Nanobody changes against Phage Tail Protein X

A tyrosine, the second of an adjacent pair on a beta strand, is the most distinctive residue of this site on Phage Tail Protein X from Acidaminococcaceae. The binder is a 126-residue nanobody. All structures and binding outcomes here are computed predictions, not measurements.

Target sequence: MAKTYYTIQGDMWDGIAKKLYDDESGVNALLEVNQQYADIVVFPAGIILDVPDYEKPTPTSLLPPWRR

Starting nanobody: EVQLVESGGGLVQPGGSLRLSCAASGRTSSIDFMAWYRQAPGKGRELVAGISIIGVPIYADSVKGRFTISRDNAKNTLYLQMNSLRPEDTAVYYCAAIVNLRGEVDLDDESDYDYWGQGTLVTVSS

A model of the two together, with the target as the first chain:
Amino acid sequence: MAKTYYTIQGDMWDGIAKKLYDDESGVNALLEVNQQYADIVVFPAGIILDVPDYEKPTPTSLLPPWRR
Amino acid sequence: EVQLVESGGGLVQPGGSLRLSCAASGRTSSIDFMAWYRQAPGKGRELVAGISIIGVPIYADSVKGRFTISRDNAKNTLYLQMNSLRPEDTAVYYCAAIVNLRGEVDLDDESDYDYWGQGTLVTVSS
């Protein structure tokens, strides 16, 4: 069985993505495989999410645009 | 500490039904997830079904639509209703529990489970 995430009271999508991938942008990958829970804003304990593979996009610049 | 005791196993013909029970005792308020595993002769243990503290179930693909897991938190008892039994369902069935569950977990990895019952034998044979 693929990896899963067992929610904790007060979890939110972006916080879960941060925990799993160290990247809040991973929310899109999580939502894609967990559509039945897409309407949850603040999680109760005990929801079981599928955890897909996700790779953080590699930036093409070493400096963020606003520091140029 | 938690103790788990299974019951309800037996011999049944193909197409028959059985209901397994698992009574939990001890520090049961710390149990976050409960599951049924099974071990067929010559094979490793495999997850059959599990259920979260709020009643969210998971099932192995091989049993979806035939088995139903449920949990009575007031009685601290886990159930597995097994319908349409097949010879390949023959195995020792184990009750298992996870305490203090922390986010990322592999629910089909038996090393993540803290407590286990001793098992109950289910034989499906004509």
């Amino acid at each position: 069985m693929a990896k899963t995430y067992y929610t904790i009271q007060g979890d939110m999508w972006d916080g879960i993505a941060k925990k799993l991938y160290d990247d809040e942008s991973g929310v899109n990958a999580l939502l894609e495989v967990n559509q039945q829970y897409a309407d949850i804003v603040v999680f109760p304990a005990g929801i079981i999410l599928d955890v897909p593979d996700y790779e953080k996009p590699t930036p093409t610049s070493l400096l963020p645009p606003w520091r140029r | 500490e938690v103790q788990l005791v299974e019951s309800g196993g037996g011999l049944v013909q193909p197409g028959g039904s059985l209901r397994l029970s698992c009574a939990a005792s001890g520090r049961t308020s710390s149990i976050d997830f409960m599951a049924w595993y099974r071990q067929a002769p010559g094979k490793g243990r495999e997850l059959v079904a599990g259920i979260s503290i709020i009643g969210v179930p998971i099932y192995a693909d091989s049993v979806k639509g035939r088995f139903t897991i449920s949990r009575d938190n007031a009685k601290n008892t886990l159930y597995l209703q097994m319908n349409s039994l097949r010879p390949e369902d023959t195995a020792v069935y184990y009750c298992a529990a996870i305490v203090n569950l922390r986010g990322e977990v592999d629910l089909d990895d038996e090393s993540d489970y803290d407590y286990w019952g001793q098992g109950t034998l289910v034989t499906v044979s004509s």

Numbering is sequential along each chain, with no antibody scheme, and that target tyrosine is Tyr6. Each candidate changes the baseline, the best nanobody so far. The starting design has no reliable modelled position on the target.

Candidate 1. Gly103 to Ile and Glu104 to Tyr add bulk in the CDR3 loop, where no contacts can yet be assigned. The variant is predicted to bind the target worse. It also lacks a reliable position, so contacts cannot explain the decline, and both changes are dropped.

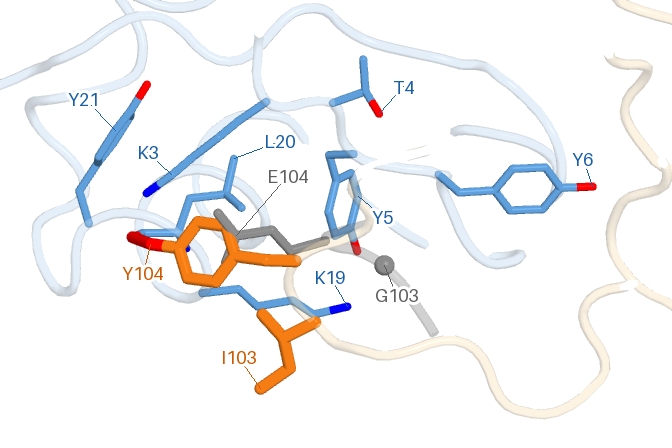
Gly103 to Ile and Glu104 to Tyr, with old side chains gray, new ones orange, and target residues including Tyr5, Tyr6 and Leu20 blue. Only one of the repeated predictions is pictured each time, with dashes for its possible hydrogen bonds; the discussion ignores those that don't recur across predictions.

Candidate 2. Glu104 to Leu replaces an acid with no assignable contacts by a hydrophobic side chain. Following this change, the modelled complex is about equally stable. Placement remains uncertain, and the starting design stays the baseline.

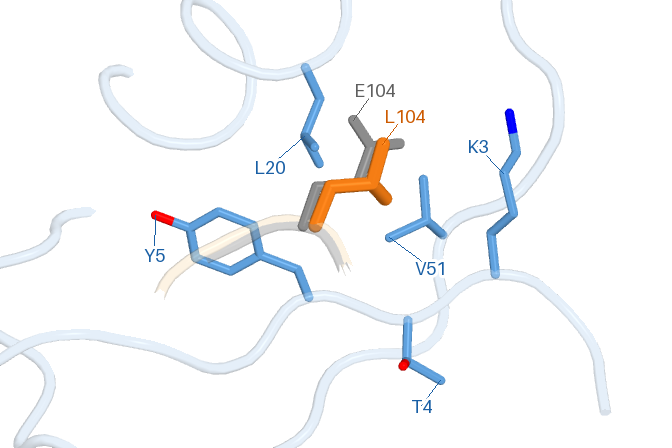
Glu104 to Leu, with target Tyr5, Leu20 and Val51.

Candidate 3. Leu107 to Phe and Asp108 to Glu alter CDR3 residues that also have no assignable partners. Judged against the baseline, the variant's predicted hold is firmer. A defined complex appears, with Phe107 against target Ile48 and Glu108 making no consistent contact. The ring plausibly helps, though this pair cannot separate the effects. Both changes carry forward.

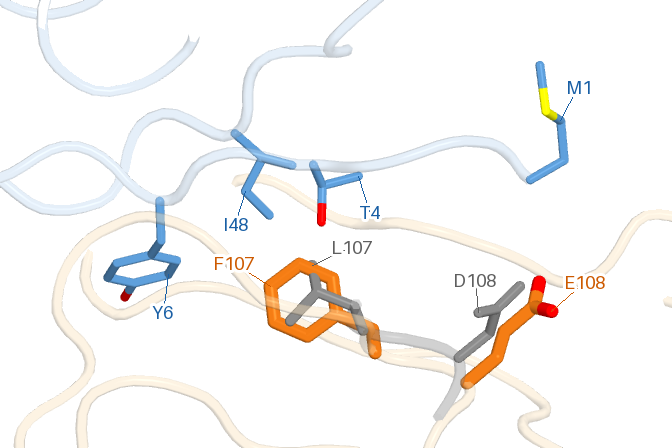
Leu107 to Phe and Asp108 to Glu, with target Thr4, Tyr6 and Ile48.

Candidate 4. Glu104 to Leu returns, now with the glutamate lying against Leu20 in a target helix. The model suggests that affinity is higher than before. Leu104 meets the same residue and probably suits its nonpolar surface better than a charge does, a benefit that may need an already seated loop. The change is kept.

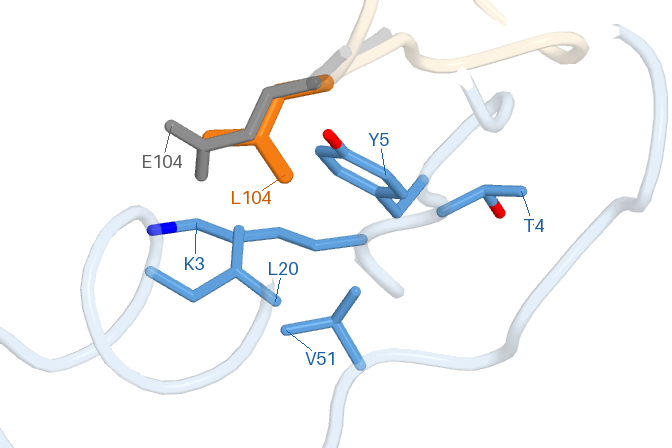
Glu104 to Leu, with target Lys3, Leu20 and Val51.

Candidate 5. Phe107 to Leu removes the ring that rests on target Thr4 and Ile48. This variant is expected to bind worse. Leu107 still reaches Ile48 but loses Thr4, although binder Val105 gains a backbone hydrogen bond to that threonine. Phenylalanine seems to span these strand residues better, and it stays.

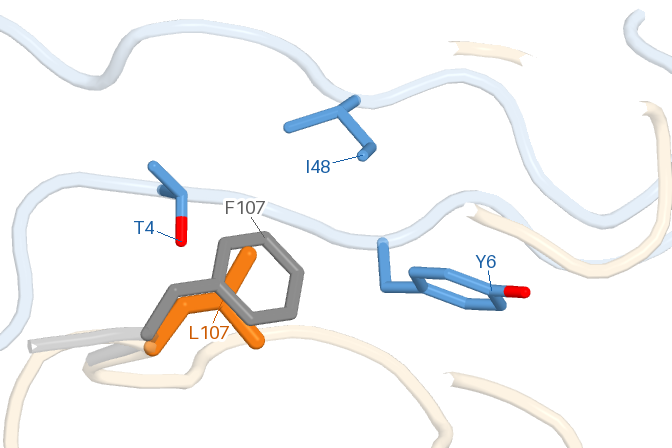
Phe107 to Leu, with target Thr4, Tyr6 and Ile48.

Candidate 6. Leu101 to Tyr and Phe107 to Thr change CDR3 packing on target Tyr6 and on Thr4 and Ile48, respectively. The complex shows severely impaired predicted binding. No dependable arrangement remains. Crowding at 101 or lost packing at 107 could be responsible, and neither change is kept.

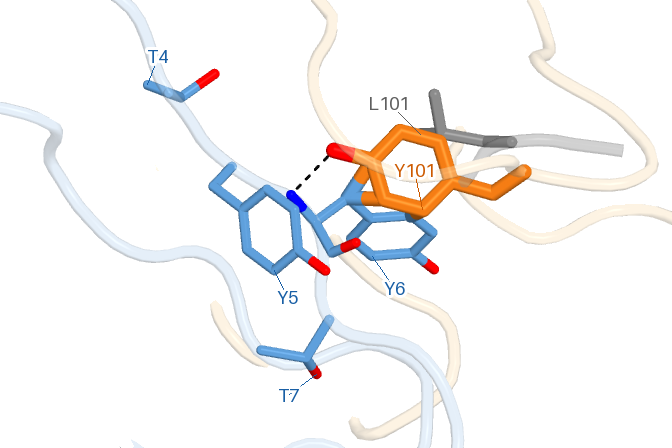
Leu101 to Tyr, with target Tyr5, Tyr6 and Thr7.

Candidate 7. Val105 to Asn alters a CDR3 residue that touches target Thr4 and hydrogen-bonds with it backbone to backbone. The variant is predicted to bind far worse. Its placement becomes uncertain. Beta-branched valine favors an extended backbone, so it may support this strand-like pairing better than asparagine.

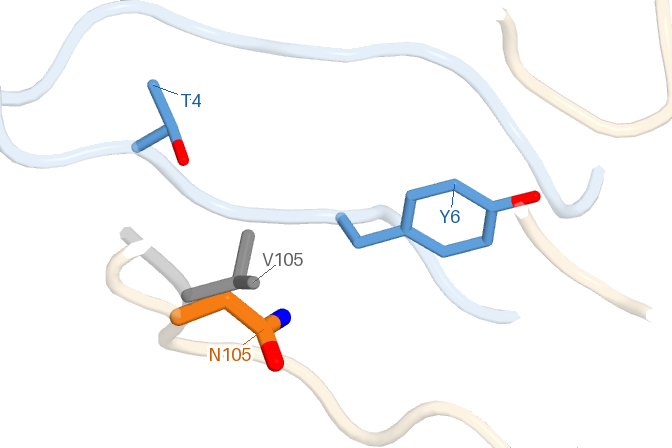
Val105 to Asn, with target Thr4 and Tyr6.

Candidate 8. Asp106 to Phe replaces a CDR3 residue grazing target Met1 and Ala2, while Phe107 to Trp enlarges the ring on Thr4 and Ile48. Following these changes, the modelled complex is far less stable. It has no settled geometry. Excess bulk is a possible cause, but neither change can be singled out.

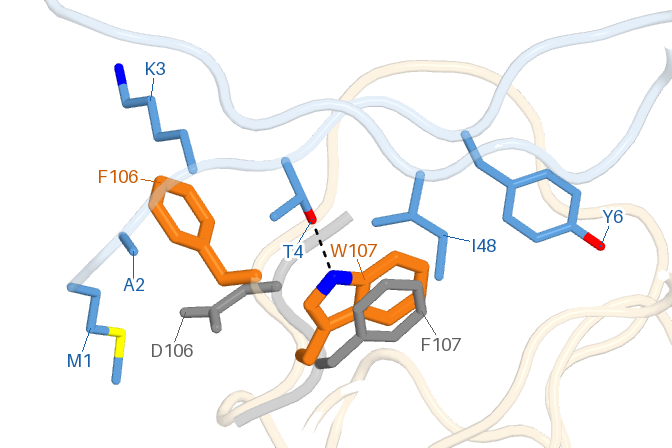
Asp106 to Phe and Phe107 to Trp, with target Met1, Ala2, Thr4 and Ile48.

Candidate 9. Ile58 to Phe changes a CDR2 residue that leans on target Ile48. Against the baseline, the predicted hold is looser. Phe58 makes no lasting target contact, suggesting that a flat ring fits poorly where the branched side chain sits. Ile58 stays.

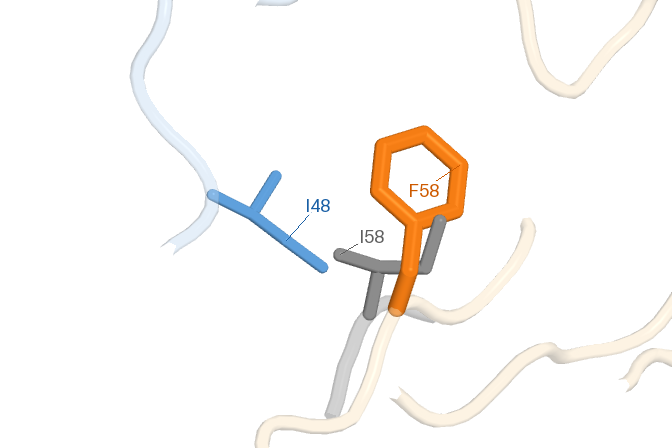
Ile58 to Phe, with target Ile48.

Candidate 10. Val105 to Gln puts a longer, polar side chain on the residue paired with target Thr4. The model suggests that affinity is far lower than before. The nanobody has no reliable placement, which again fits a preference for valine's compact, strand-favoring shape.

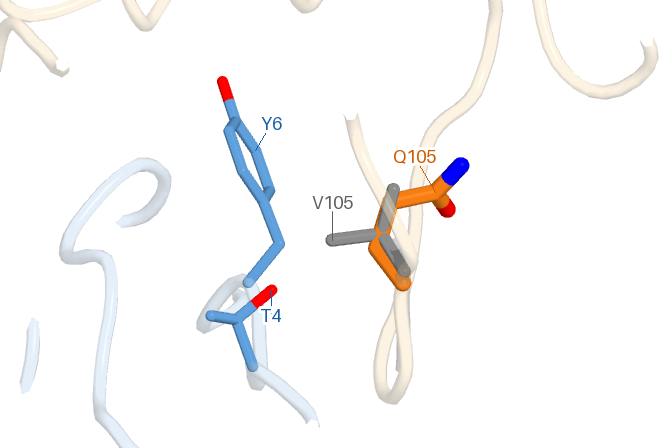
Val105 to Gln, with target Thr4 and Tyr6.

Candidate 11. Val56 to Phe enlarges a CDR2 contact with target Ile48, and Gly103 to Ile adds a side chain where the backbone pairs with that of target Tyr6. This variant is expected to bind far worse. No contacts can be trusted. Either change might crowd the interface, and the baseline stands.

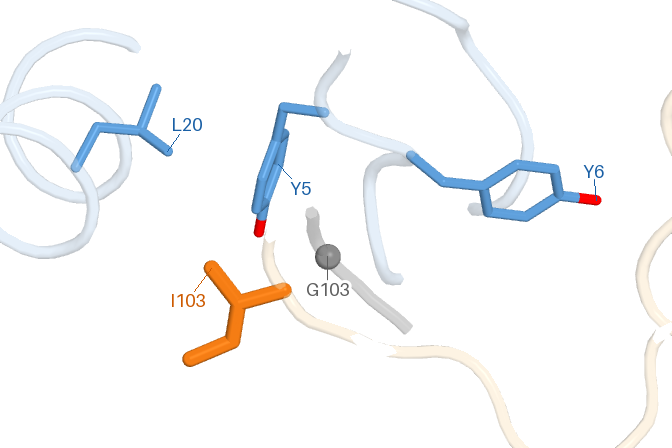
Gly103 to Ile, with target Tyr5, Tyr6 and Leu20.

Candidate 12. Leu101 to Trp enlarges a side chain resting on target Tyr6. Following the change, computed binding is greatly impaired. The complex loses its defined arrangement, perhaps because the indole needs more room than leucine has beside the tyrosine.

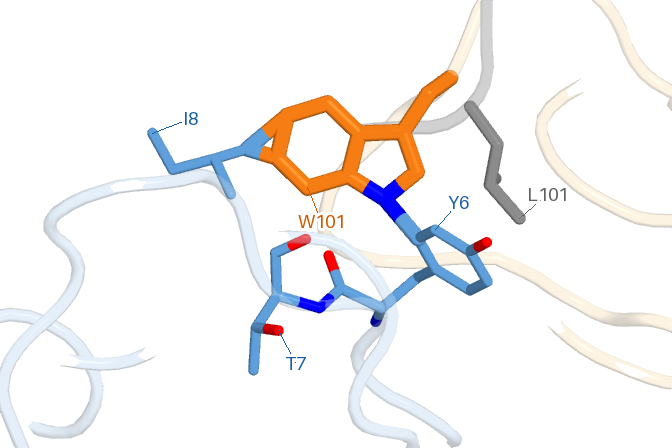
Leu101 to Trp, with target Tyr6, Thr7 and Ile8.

Candidate 13. Arg102 to Phe changes a CDR3 contact with target loop residue Ile8, alongside Val105 to Asn opposite Thr4. The variant is predicted to bind worse. Phe102 still meets Ile8, while Asn105 keeps the backbone pairing and adds hydrogen bonds to Thr4. Binder Leu104 gains target Val51 and binder Glu108 gains Met1, but binder Phe107 loses Thr4. The decline is milder than with Asn105 alone, yet the added contacts apparently fail to repay the costs. Neither change is kept.

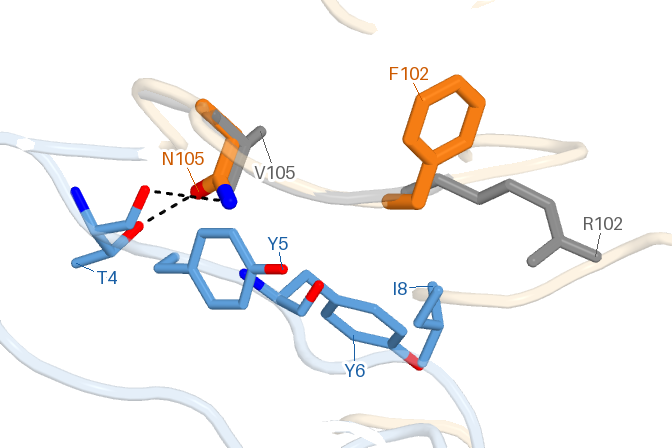
Arg102 to Phe and Val105 to Asn, with target Thr4, Tyr6 and Ile8.

Candidate 14. Arg102 to Ser shortens and neutralizes the side chain lying on target Ile8. The modelled complex is about as stable as before. Ser102 only brushes Tyr6 and Ile8, so arginine's packing seems to bring little net benefit. The baseline is unchanged.

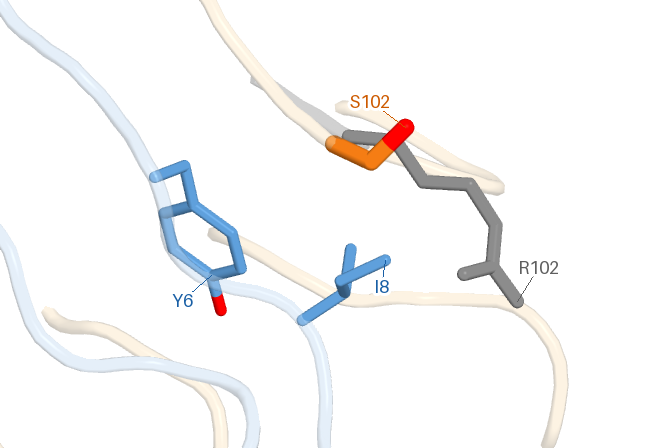
Arg102 to Ser, with target Tyr6 and Ile8.

Candidate 15. Leu101 to Val shortens a contact with target Tyr6, and Val105 to His sets a polar ring opposite Thr4. Judged against the baseline, the predicted hold is far looser. There is no dependable placement. Earlier results cast suspicion on 105, but reduced reach at 101 may also matter.

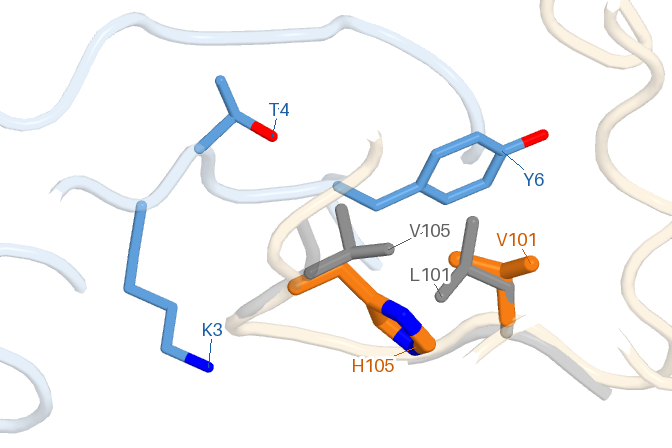
Leu101 to Val and Val105 to His, with target Lys3, Thr4 and Tyr6.

Candidate 16. Val105 to Leu keeps the partner of target Thr4 hydrophobic but moves its branch point outward. The model puts affinity far lower than before. The binding geometry becomes uncertain, suggesting that hydrophobicity is insufficient without valine's size or beta branching.

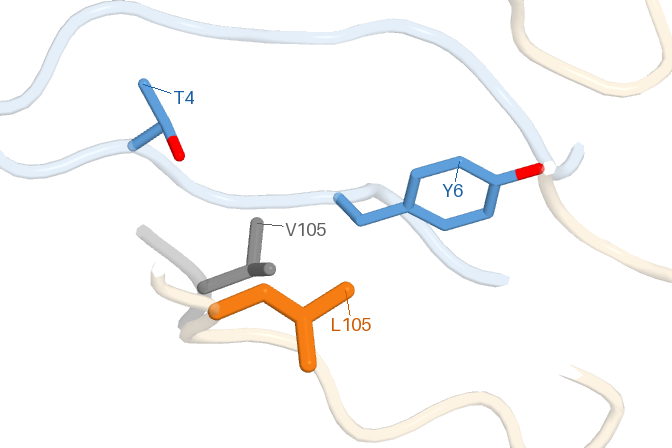
Val105 to Leu, with target Thr4 and Tyr6.

Candidate 17. Ile53 to Tyr in CDR2 and Gly103 to Tyr in CDR3 replace residues whose backbones hydrogen-bond to target Tyr6. This variant is expected to bind far worse. No settled complex emerges. Either ring could obstruct the close approach those bonds require, and both are dropped.

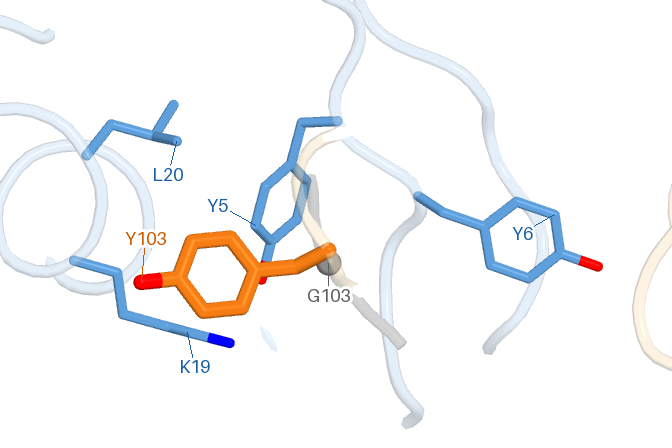
Gly103 to Tyr, with target Tyr5, Tyr6, Lys19 and Leu20.

Candidate 18. Arg102 to Gly removes the side chain that lies against target Ile8. Following this change, the complex shows improved predicted binding. Like serine, Gly102 only grazes Tyr6 and Ile8, so contacts do not explain the gain. Glycine may let the loop turn with less strain. The change is kept.

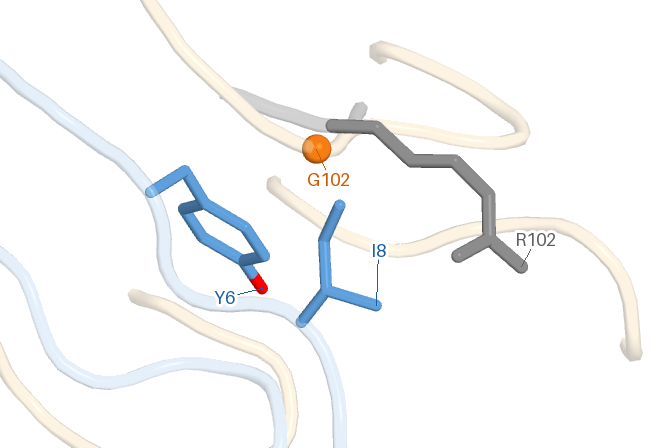
Arg102 to Gly, with target Tyr6 and Ile8.

Candidate 18 is the best design overall, carrying Arg102 to Gly, Glu104 to Leu, Leu107 to Phe and Asp108 to Glu. It is predicted to bind far better than the start, with moderate confidence in the modelled interface.

Final nanobody: EVQLVESGGGLVQPGGSLRLSCAASGRTSSIDFMAWYRQAPGKGRELVAGISIIGVPIYADSVKGRFTISRDNAKNTLYLQMNSLRPEDTAVYYCAAIVNLGGLVDFEDESDYDYWGQGTLVTVSS

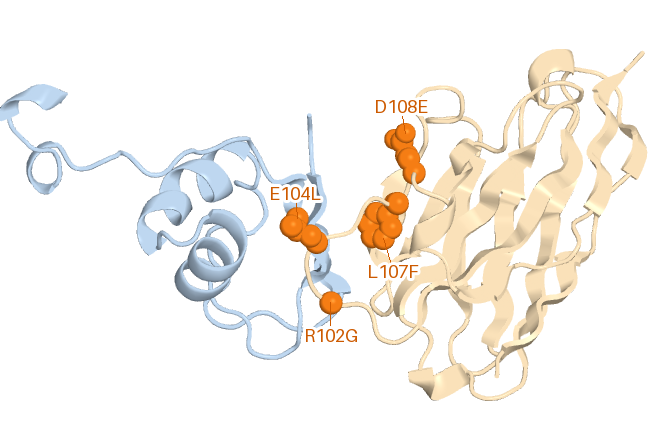
The final complex, with the target pale blue, the binder pale orange and side chains that differ from the start as orange spheres.

The predictions favor a binder whose CDR3 pairs with a target strand, Gly103 with target Tyr6 and Val105 with target Thr4. Around that pairing they favor fitted hydrophobic side chains: Leu101 on target Tyr6, Leu104 on target Leu20, and Phe107 across target Thr4 and Ile48. Glycine does best of the residues tried at 102, while Glu108 has no demonstrated role of its own.

CDR1 and CDR2 complete the modelled interface. Binder Asp32, Phe33, Ser52 and Ile53 engage target Tyr6; binder Phe33, Ser52, Val56 and Ile58 cover target Ile48; and binder Ser52 and Ile54 meet target Gly46. The predictions argue against replacing Val105, shrinking Phe107, or placing large rings at 58 or 101. Extra bulk at 53, 56, 103, 106 and 107 also looks unfavorable, though that evidence comes only from paired changes.